The target is a SET domain-containing protein from Streptomyces.

Target sequence: MRHESHVQETSFHAGGKGYNALRALKVGEVVSPLTGRIRVGAPTVYSVQVSRDEHLDPENLHFLNHSCVPNTFLDTEASHVIAIRPIAEGEPLSFFYPSTEWEMGNPFPCACGATACLGTITGASALPAVVLEGYALNAHIRELLAERDATGALVRD

Starting minibinder: QSFVEEFLRFLEFLKSQDELAKIVGRHFKGKIEEGLLTDEEIRRRYEKIKEYYPKAFKKFQEFIKSQ

Folding the sequences together gives this model.
Amino acid sequence: MRHESHVQETSFHAGGKGYNALRALKVGEVVSPLTGRIRVGAPTVYSVQVSRDEHLDPENLHFLNHSCVPNTFLDTEASHVIAIRPIAEGEPLSFFYPSTEWEMGNPFPCACGATACLGTITGASALPAVVLEGYALNAHIRELLAERDATGALVRD
Amino acid sequence: QSFVEEFLRFLEFLKSQDELAKIVGRHFKGKIEEGLLTDEEIRRRYEKIKEYYPKAFKKFQEFIKSQ
């Protein structure tokens, strides 16, 4: 099924880019399809991890930003972005990058501004399970997390 | 709410334990302060974090007793 895109690209005065909602969106609405080519290999700046071994090199949504308190979920199986909170017209759009990325190719200090901010965004592999349980995650991330946690690794004392 | 206040104190205590515990403490304190969790979600999170940090929780209980 083809979905309309409800995003408008914006530029910030500091040179960064992003997307805003073109109209109000209800929880569960498709914000935009995500299209691109699937490949095996390492992550790049714009790629989206879609399985344990595969990444999508996107044709759209290059500037969809990270937030530690996101208003969308990027569903890699459905290849679309959906609203997970009510979104106002013009509202900046974001998703949680560790919900697709196990290990990021380009970790960065987060600028989302939330008090709940995680600091540096490195991918799901570096985050405690108790943190990740609060987020919607793609299937490949849930599988990798279960494998990691079965070993008794990371953030238990 | 006393369980919320106790949890906030435990989250603050976690920030002094190690770098990963600091991330957990800051993150959940922030979610509570931003109103992102219901009381029921706060209660559930408190129980789970106690399970993840049982040694830190025991130290926390000893710390508050010594106040």

Every structure and binding outcome described here comes from computation, and none has been measured in an experiment.

The first step is Leu20Asp, in the binder's second helix, and predicted binding is about the same. Leu20 rests against the target's Leu154, whereas the aspartate lies against Pro128. The binder's Tyr52 takes over Leu154 and its Pro54 reaches Val155, while its Ile49 loses Val130. These shifts may offset one another, and the starting design remains the running best.

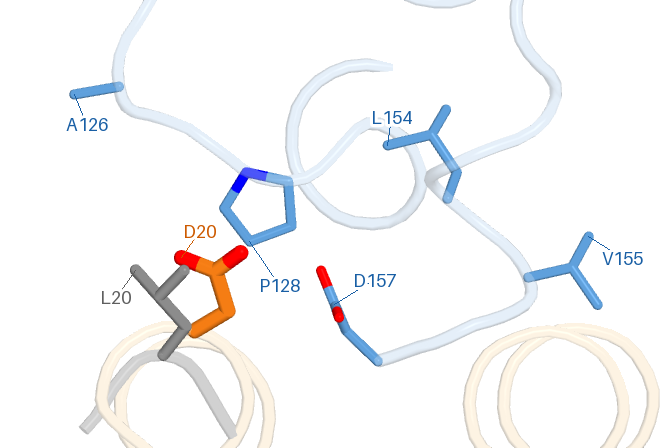
Leu20Asp near the target's Pro128 and Leu154, with the old side chain in gray, the new one in orange and target residues in blue. Only one of the repeated predictions is pictured each time, with dashes for its possible hydrogen bonds; only those that persist from model to model count as bonds in the text.

Tyr53Gly, in the loop between the binder's third and fourth helices, gives weaker predicted binding. The tyrosine lies against Asp157, the target's C-terminal residue, while glycine only grazes Asp157 and Val155. Losing the ring removes contact surface and probably loosens the loop. A new contact between the binder's Ile23 and the target's Pro128 does not make up for it, and the edit is dropped.

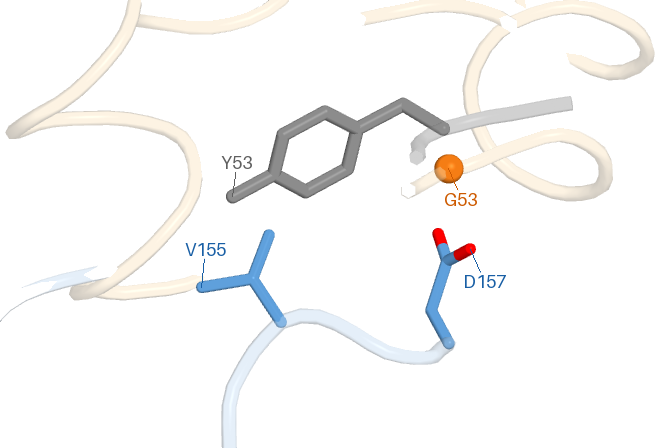
Tyr53Gly beside the target's Val155 and Asp157.

The next step combines His27Leu, Arg45Tyr and Tyr53Phe, and the calculation strongly disfavors it. In the running best, His27 of helix 2 hydrogen-bonds to the backbone of the target's Ala116 and nestles against Leu118, Val131 and Tyr135. Arg45 of helix 3 only brushes Glu133 and Gly134, and Tyr53 leans on Asp157. The variant cannot be placed reliably on the target, so there are no new contacts to read. Leucine cannot make the histidine's hydrogen bond, but the blame cannot be assigned among these edits, and none is kept.

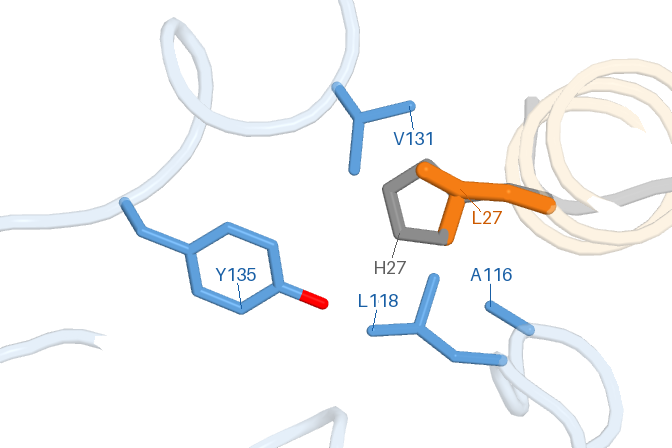
His27Leu with the target's Ala116, Leu118, Val131 and Tyr135.

With His27Gln alone, predicted binding is much weaker. Again the model finds no convincing way to dock the binder. Glutamine can donate a hydrogen bond, so polarity by itself seems insufficient here. The flat imidazole probably does double duty, fitting against the target's hydrophobic side chains while aiming a donor at the Ala116 backbone. His27 stays.

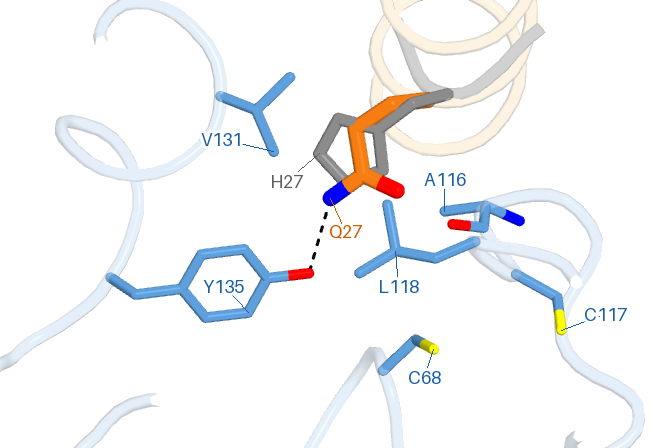
His27Gln among the target's Ala116, Cys117, Leu118, Val131 and Tyr135.

Phe28Ser, at the next position in helix 2, is also strongly disfavored by the calculation. The phenyl ring covers the target's Val130 and Val131, and serine makes no lasting contact with the target. Polar contacts appear elsewhere, from the binder's Glu34 to the Ala116 backbone, Arg44 to Glu133 and Arg45 to the Val130 backbone, while the binder's Lys55 loses the hydrogen bond from its backbone to Asp157. The likely problem is the loss of hydrophobic bulk, which may support the binder's own fold as well as the interface. The edit is discarded.

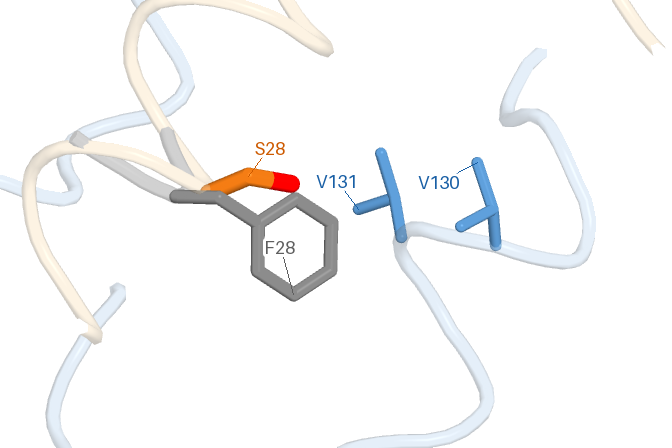
Phe28Ser next to the target's Val130 and Val131.

Glu34Asp, toward the end of helix 2, makes predicted binding stronger. Glutamate lies against the target's Thr115 and hydrogen-bonds to both its side chain and its backbone. Aspartate keeps only the side-chain bond, so the contacts do not explain the gain. Possibly the shorter acid reaches the threonine at a lower cost in flexibility. This design becomes the running best.

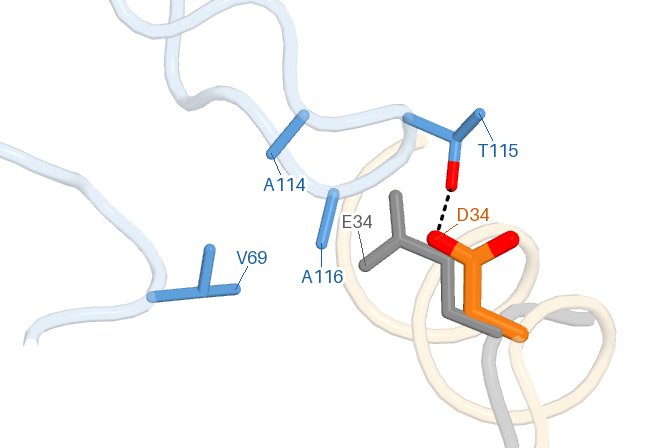
Glu34Asp near the target's Thr115 and Ala116.

His27Val, Tyr52Gln and Lys55Arg together leave predicted binding far weaker. Val27 loses the hydrogen bond to Ala116 and only skims the histidine's site. Tyr52, in helix 3, lies across the target's Pro128, Val130 and Arg156 and makes a main-chain hydrogen bond with Asp157, whereas glutamine hardly reaches Val130 and Arg156. In helix 4, Arg55 trades the lysine's backbone-mediated bonds with Asp157 for a salt bridge, and the binder's Tyr53 and Ala56 let go of that residue. The binder's Arg26 gains bonds to the backbone of Cys117 and Leu118. Several anchors are disturbed at once, so their shares are unclear, and the set is dropped.

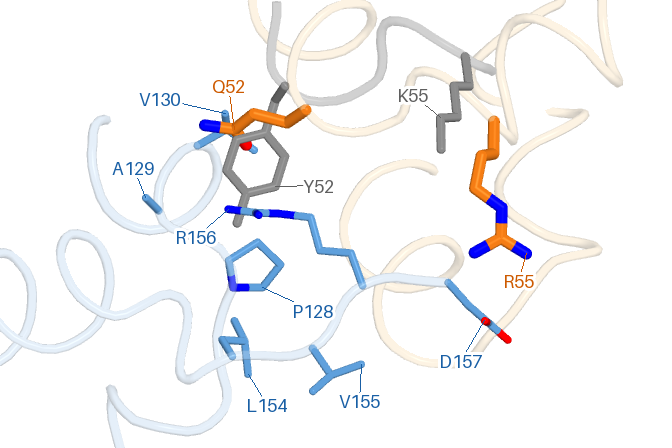
Tyr52Gln and Lys55Arg with the target's Pro128, Val130, Arg156 and Asp157.

Asp39Glu, in helix 3, leaves predicted binding essentially unchanged. Neither acid holds a contact with the target, and a conservative swap away from the interface would be expected to matter little. The running best keeps Asp39.

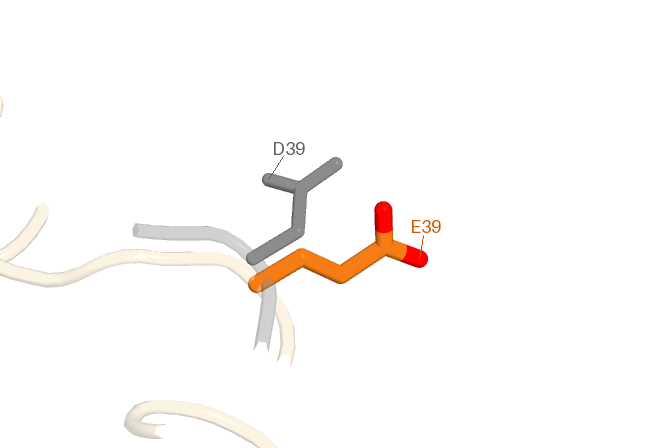
Asp39Glu, with no target residue close enough to be drawn.

The calculation has no clear preference when the edit is Phe28Met. Methionine does not maintain the ring's contacts with the target's Val130 and Val131, though the binder's Arg44 gains a salt bridge to Glu133. Serine lost the same contacts and gained the same bridge, yet fared far worse. This suggests that position 28 chiefly needs a large nonpolar side chain, perhaps to hold the binder's helices in place. Phe28 is retained.

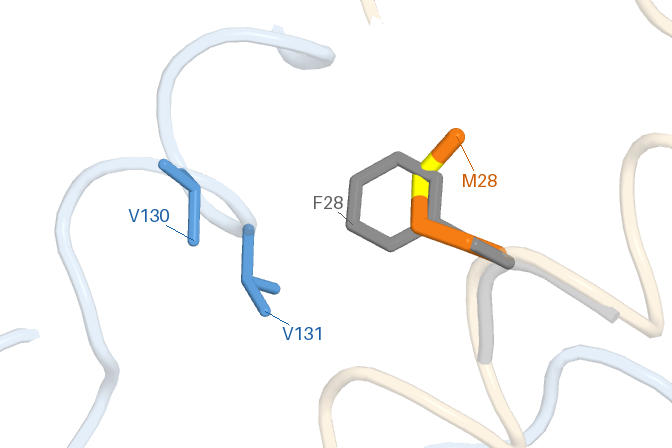
Phe28Met beside the target's Val130 and Val131.

His27Val, now on its own, makes predicted binding much weaker. The short, branched side chain has no donor for the target's Ala116 backbone and only glances off Ala116, Cys117 and Leu118, with Val131 and Tyr135 out of reach. The binder's Tyr52 also slips off Pro128. This edit is therefore enough for a loss as severe as that of the earlier combination containing it, and it is rejected.

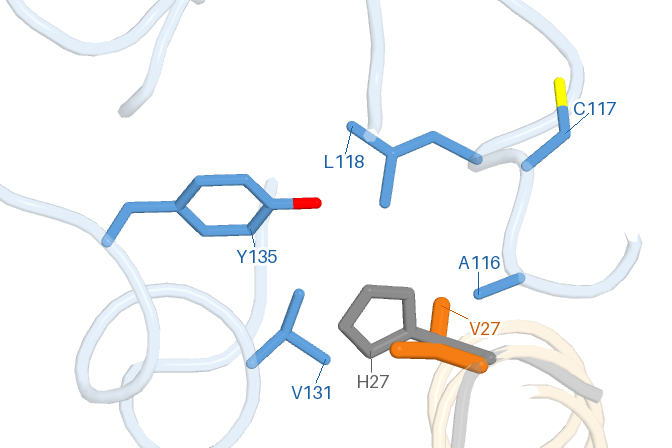
His27Val with the target's Ala116, Cys117, Leu118, Val131 and Tyr135.

For Pro54Arg, at the start of helix 4, predicted binding stays about level. Proline is at the fringe of the target's Asp157, while arginine settles against Val155. The binder's Asp18 gains a salt bridge to Arg156, its Leu20 meets the same arginine, and its Ile23 meets Leu118. In exchange, its Val24 leaves Pro128 and Val130, and its Tyr53 leaves Asp157. The interface seems to be rearranged without net benefit, and Pro54 stays.

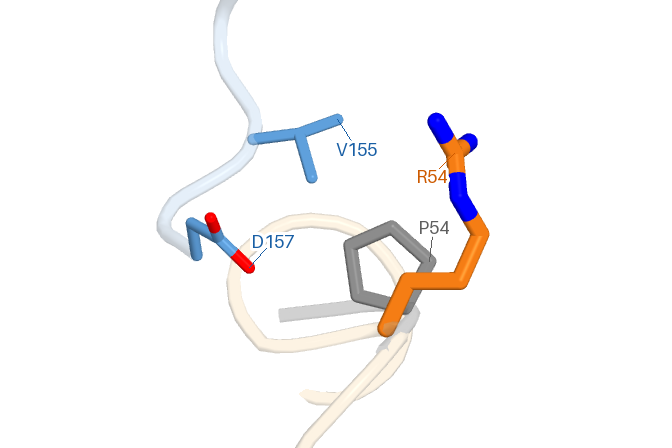
Pro54Arg near the target's Val155 and Asp157.

Gly30Asn, in helix 2, is heavily disfavored by the calculation. Glycine sits just within reach of the target's Thr115 and Ala116, and asparagine presses against both and hydrogen-bonds to the Thr115 backbone. The binder's Arg26 and Tyr52 gain bonds to the Leu118 backbone and Glu133, respectively, although Tyr52 loses Pro128. On contacts alone this would look like an improvement. One plausible reading is that the helix passes so close to this target loop that an added side chain disturbs its seating. The running best keeps its glycine.

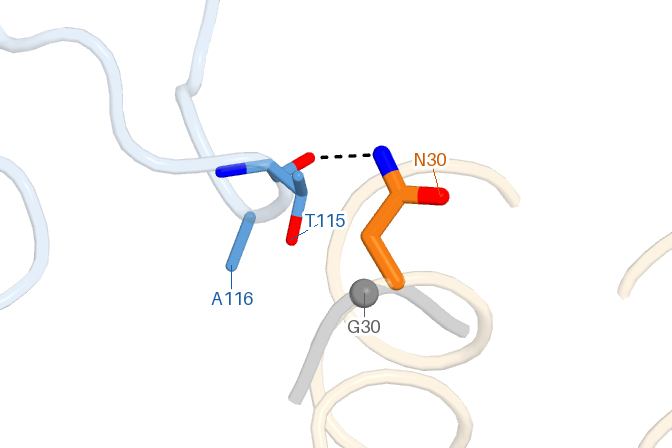
Gly30Asn against the target's Thr115 and Ala116.

His27Ile gives far weaker predicted binding and is dropped. The histidine's hold on the target's Ala116, Leu118, Val131 and Tyr135 gives way to a complex too uncertain to interpret. Isoleucine offers more hydrophobic surface than valine, but neither a ring nor a donor. Together with glutamine and valine, it points to a site that needs both the shape and the hydrogen bonding of histidine.

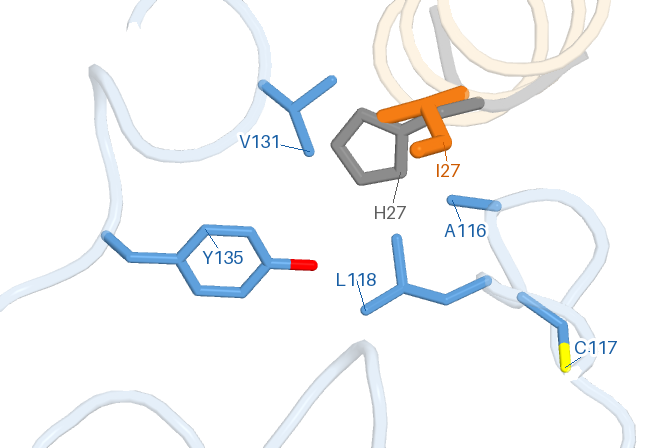
His27Ile among the target's Ala116, Leu118, Val131 and Tyr135.

Predicted binding is much weaker with Lys48Phe, in helix 3. In the running best, the lysine makes only light contact with the target's Val130 and Glu133, though in the starting design it forms a salt bridge with Glu133. Phenylalanine lies directly against that glutamate. Replacing a positive charge with a nonpolar ring beside a carboxylate probably removes an attraction and hinders the acid's hydration. Lys48 stays.

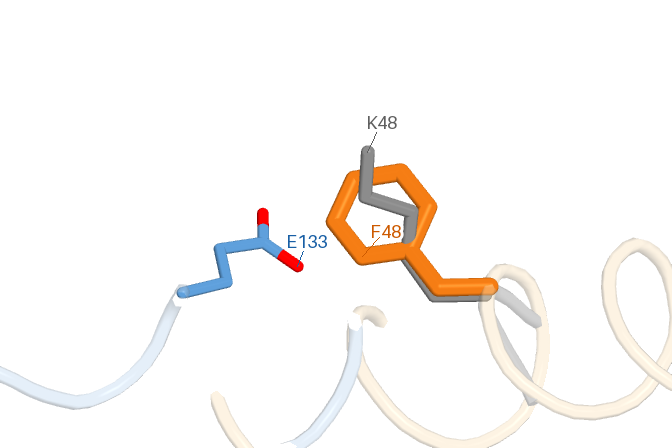
Lys48Phe next to the target's Glu133.

The following step joins Asp34Glu, Arg45Ile and Tyr52Ile, and the calculation disfavors it. Glu34 keeps a hydrogen bond to the target's Thr115 and lies against it again. Ile45 trades the arginine's slight contact with Glu133 and Gly134 for an equally slight one with Val130. Ile52 holds Val130 but gives up the tyrosine's contacts with Pro128, Arg156 and Asp157. Elsewhere the binder's Val24 loses Val130, and its Arg26 bonds to the Cys117 backbone. Undoing the earlier gain at position 34 probably contributes, as may the smaller footprint at 52, but the effects are not separated. None of these edits is carried forward.

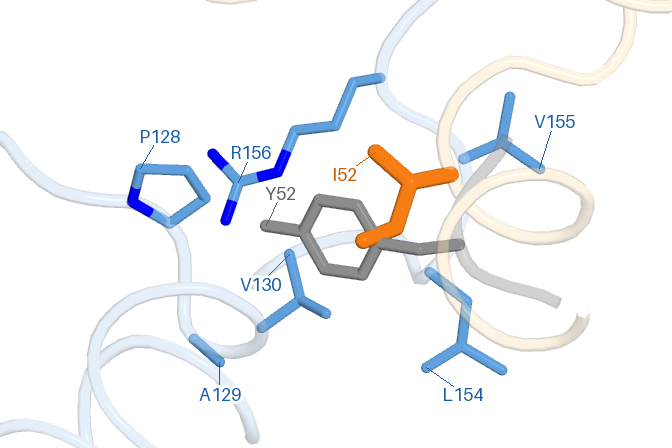
Tyr52Ile with the target's Pro128, Val130 and Arg156.

Lys31Leu, in helix 2, is favored by the calculation. Lysine hovers at the edge of the target's Ala116, Gly134 and Tyr135, while leucine makes firm contact with Ala116. With no acid among those residues to pair with a lysine, a compact nonpolar side chain seems the better match, one helical turn from the binder's His27. The design with Leu31 is the new running best.

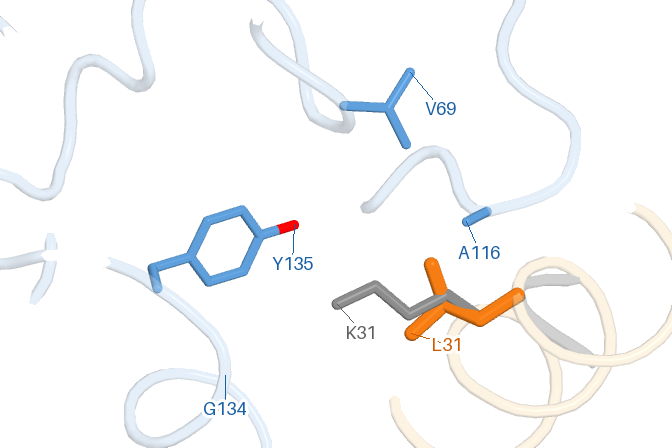
Lys31Leu near the target's Ala116, Gly134 and Tyr135.

Val24Ala, further back along helix 2, weakens predicted binding. Valine fits against the target's Pro128 and Val130, and alanine is too short to do more than graze them and Val131. The binder's Ile23 picks up Pro128, its Tyr52 shifts from Pro128 to Ala129, and its Asp34 adds a bond to the Thr115 backbone. These adjustments apparently cannot replace the direct hydrophobic fit, so Val24 is kept.

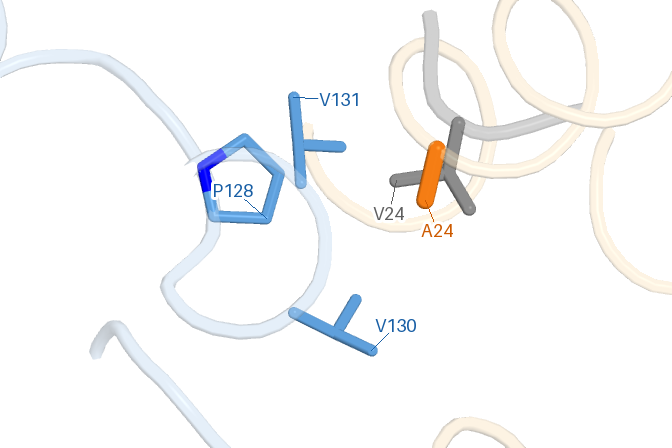
Val24Ala beside the target's Pro128, Val130 and Val131.

With Phe3Leu, Val4Thr and Arg45Tyr together, predicted binding is stronger. Positions 3 and 4, in helix 1, have no persistent target contact before or after. Arg45 only skirts the target's Val130, Glu133 and Gly134, whereas tyrosine settles onto Val130. The binder's Tyr52 leaves Pro128, meets Val155 and hydrogen-bonds to Glu133, and the backbone of its Glu51 bonds to Arg156. Better coverage of Val130 is an attractive explanation, but Tyr45 is never tested alone, and the helix 1 edits could act through the fold. All three are carried forward.

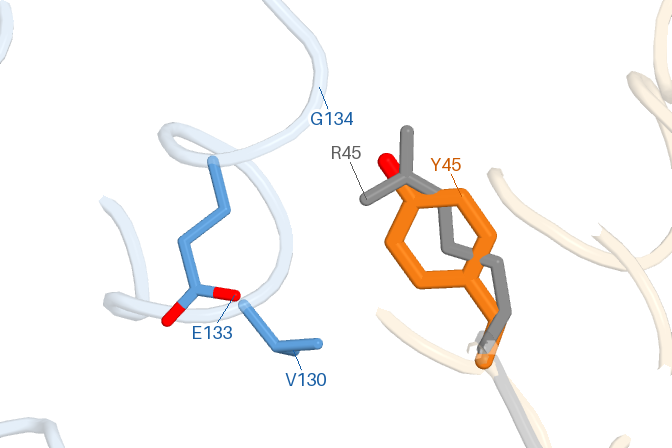
Arg45Tyr with the target's Val130, Glu133 and Gly134.

This is the best design of the run, carrying Phe3Leu, Val4Thr, Lys31Leu, Glu34Asp and Arg45Tyr. Its predicted binding is far stronger than that of the starting design, and its interface is modelled with confidence.

Final sequence: QSLTEEFLRFLEFLKSQDELAKIVGRHFKGLIEDGLLTDEEIRRYYEKIKEYYPKAFKKFQEFIKSQ

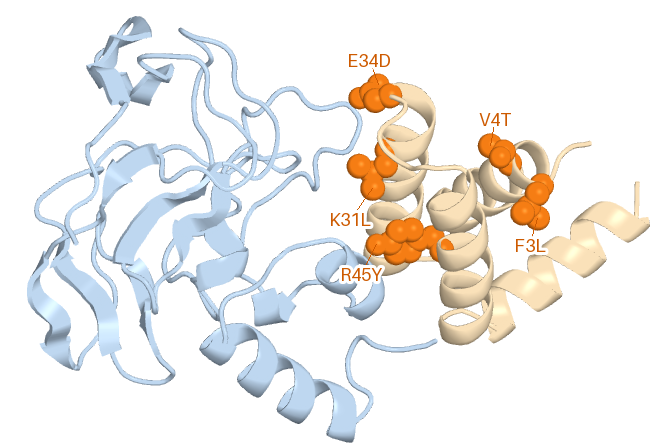
The whole final complex, with the target in pale blue, the binder in pale orange and the side chains that differ from the start as orange spheres.

For this target, the predictions favor a histidine at binder position 27, bonded to the Ala116 backbone and lodged against Leu118, Val131 and Tyr135. Every design that replaces it fares far worse. Along the same helix, they favor glycine at 30, leucine at 31 against Ala116, and aspartate at 34 bonded to Thr115.

The target's Val130 is the center of a hydrophobic patch, covered by the binder's Val24, Phe28, Tyr45 and Ile49 together with Lys48 and Tyr52. The predictions prefer valine to alanine at 24 and a large nonpolar residue at 28, where methionine is tolerated. Beside the target's Glu133, they favor lysine at 48 over an aromatic ring. The target's C-terminal tail is held by binder residues 51 to 53, 55 and 56, largely through backbone hydrogen bonds and the tyrosines at 52 and 53. Tyr53 is preferred to glycine, while the evidence for Tyr52 comes only from combined edits.

Binder positions 20, 39 and 54 tolerate the substitutions tried. What the predictions argue against is replacing His27, crowding position 30, shrinking the side chains at 24, 28 or 53, and setting a hydrophobic ring at 48 against Glu133, and new hydrogen bonds elsewhere do not rescue the designs that gain them at that price.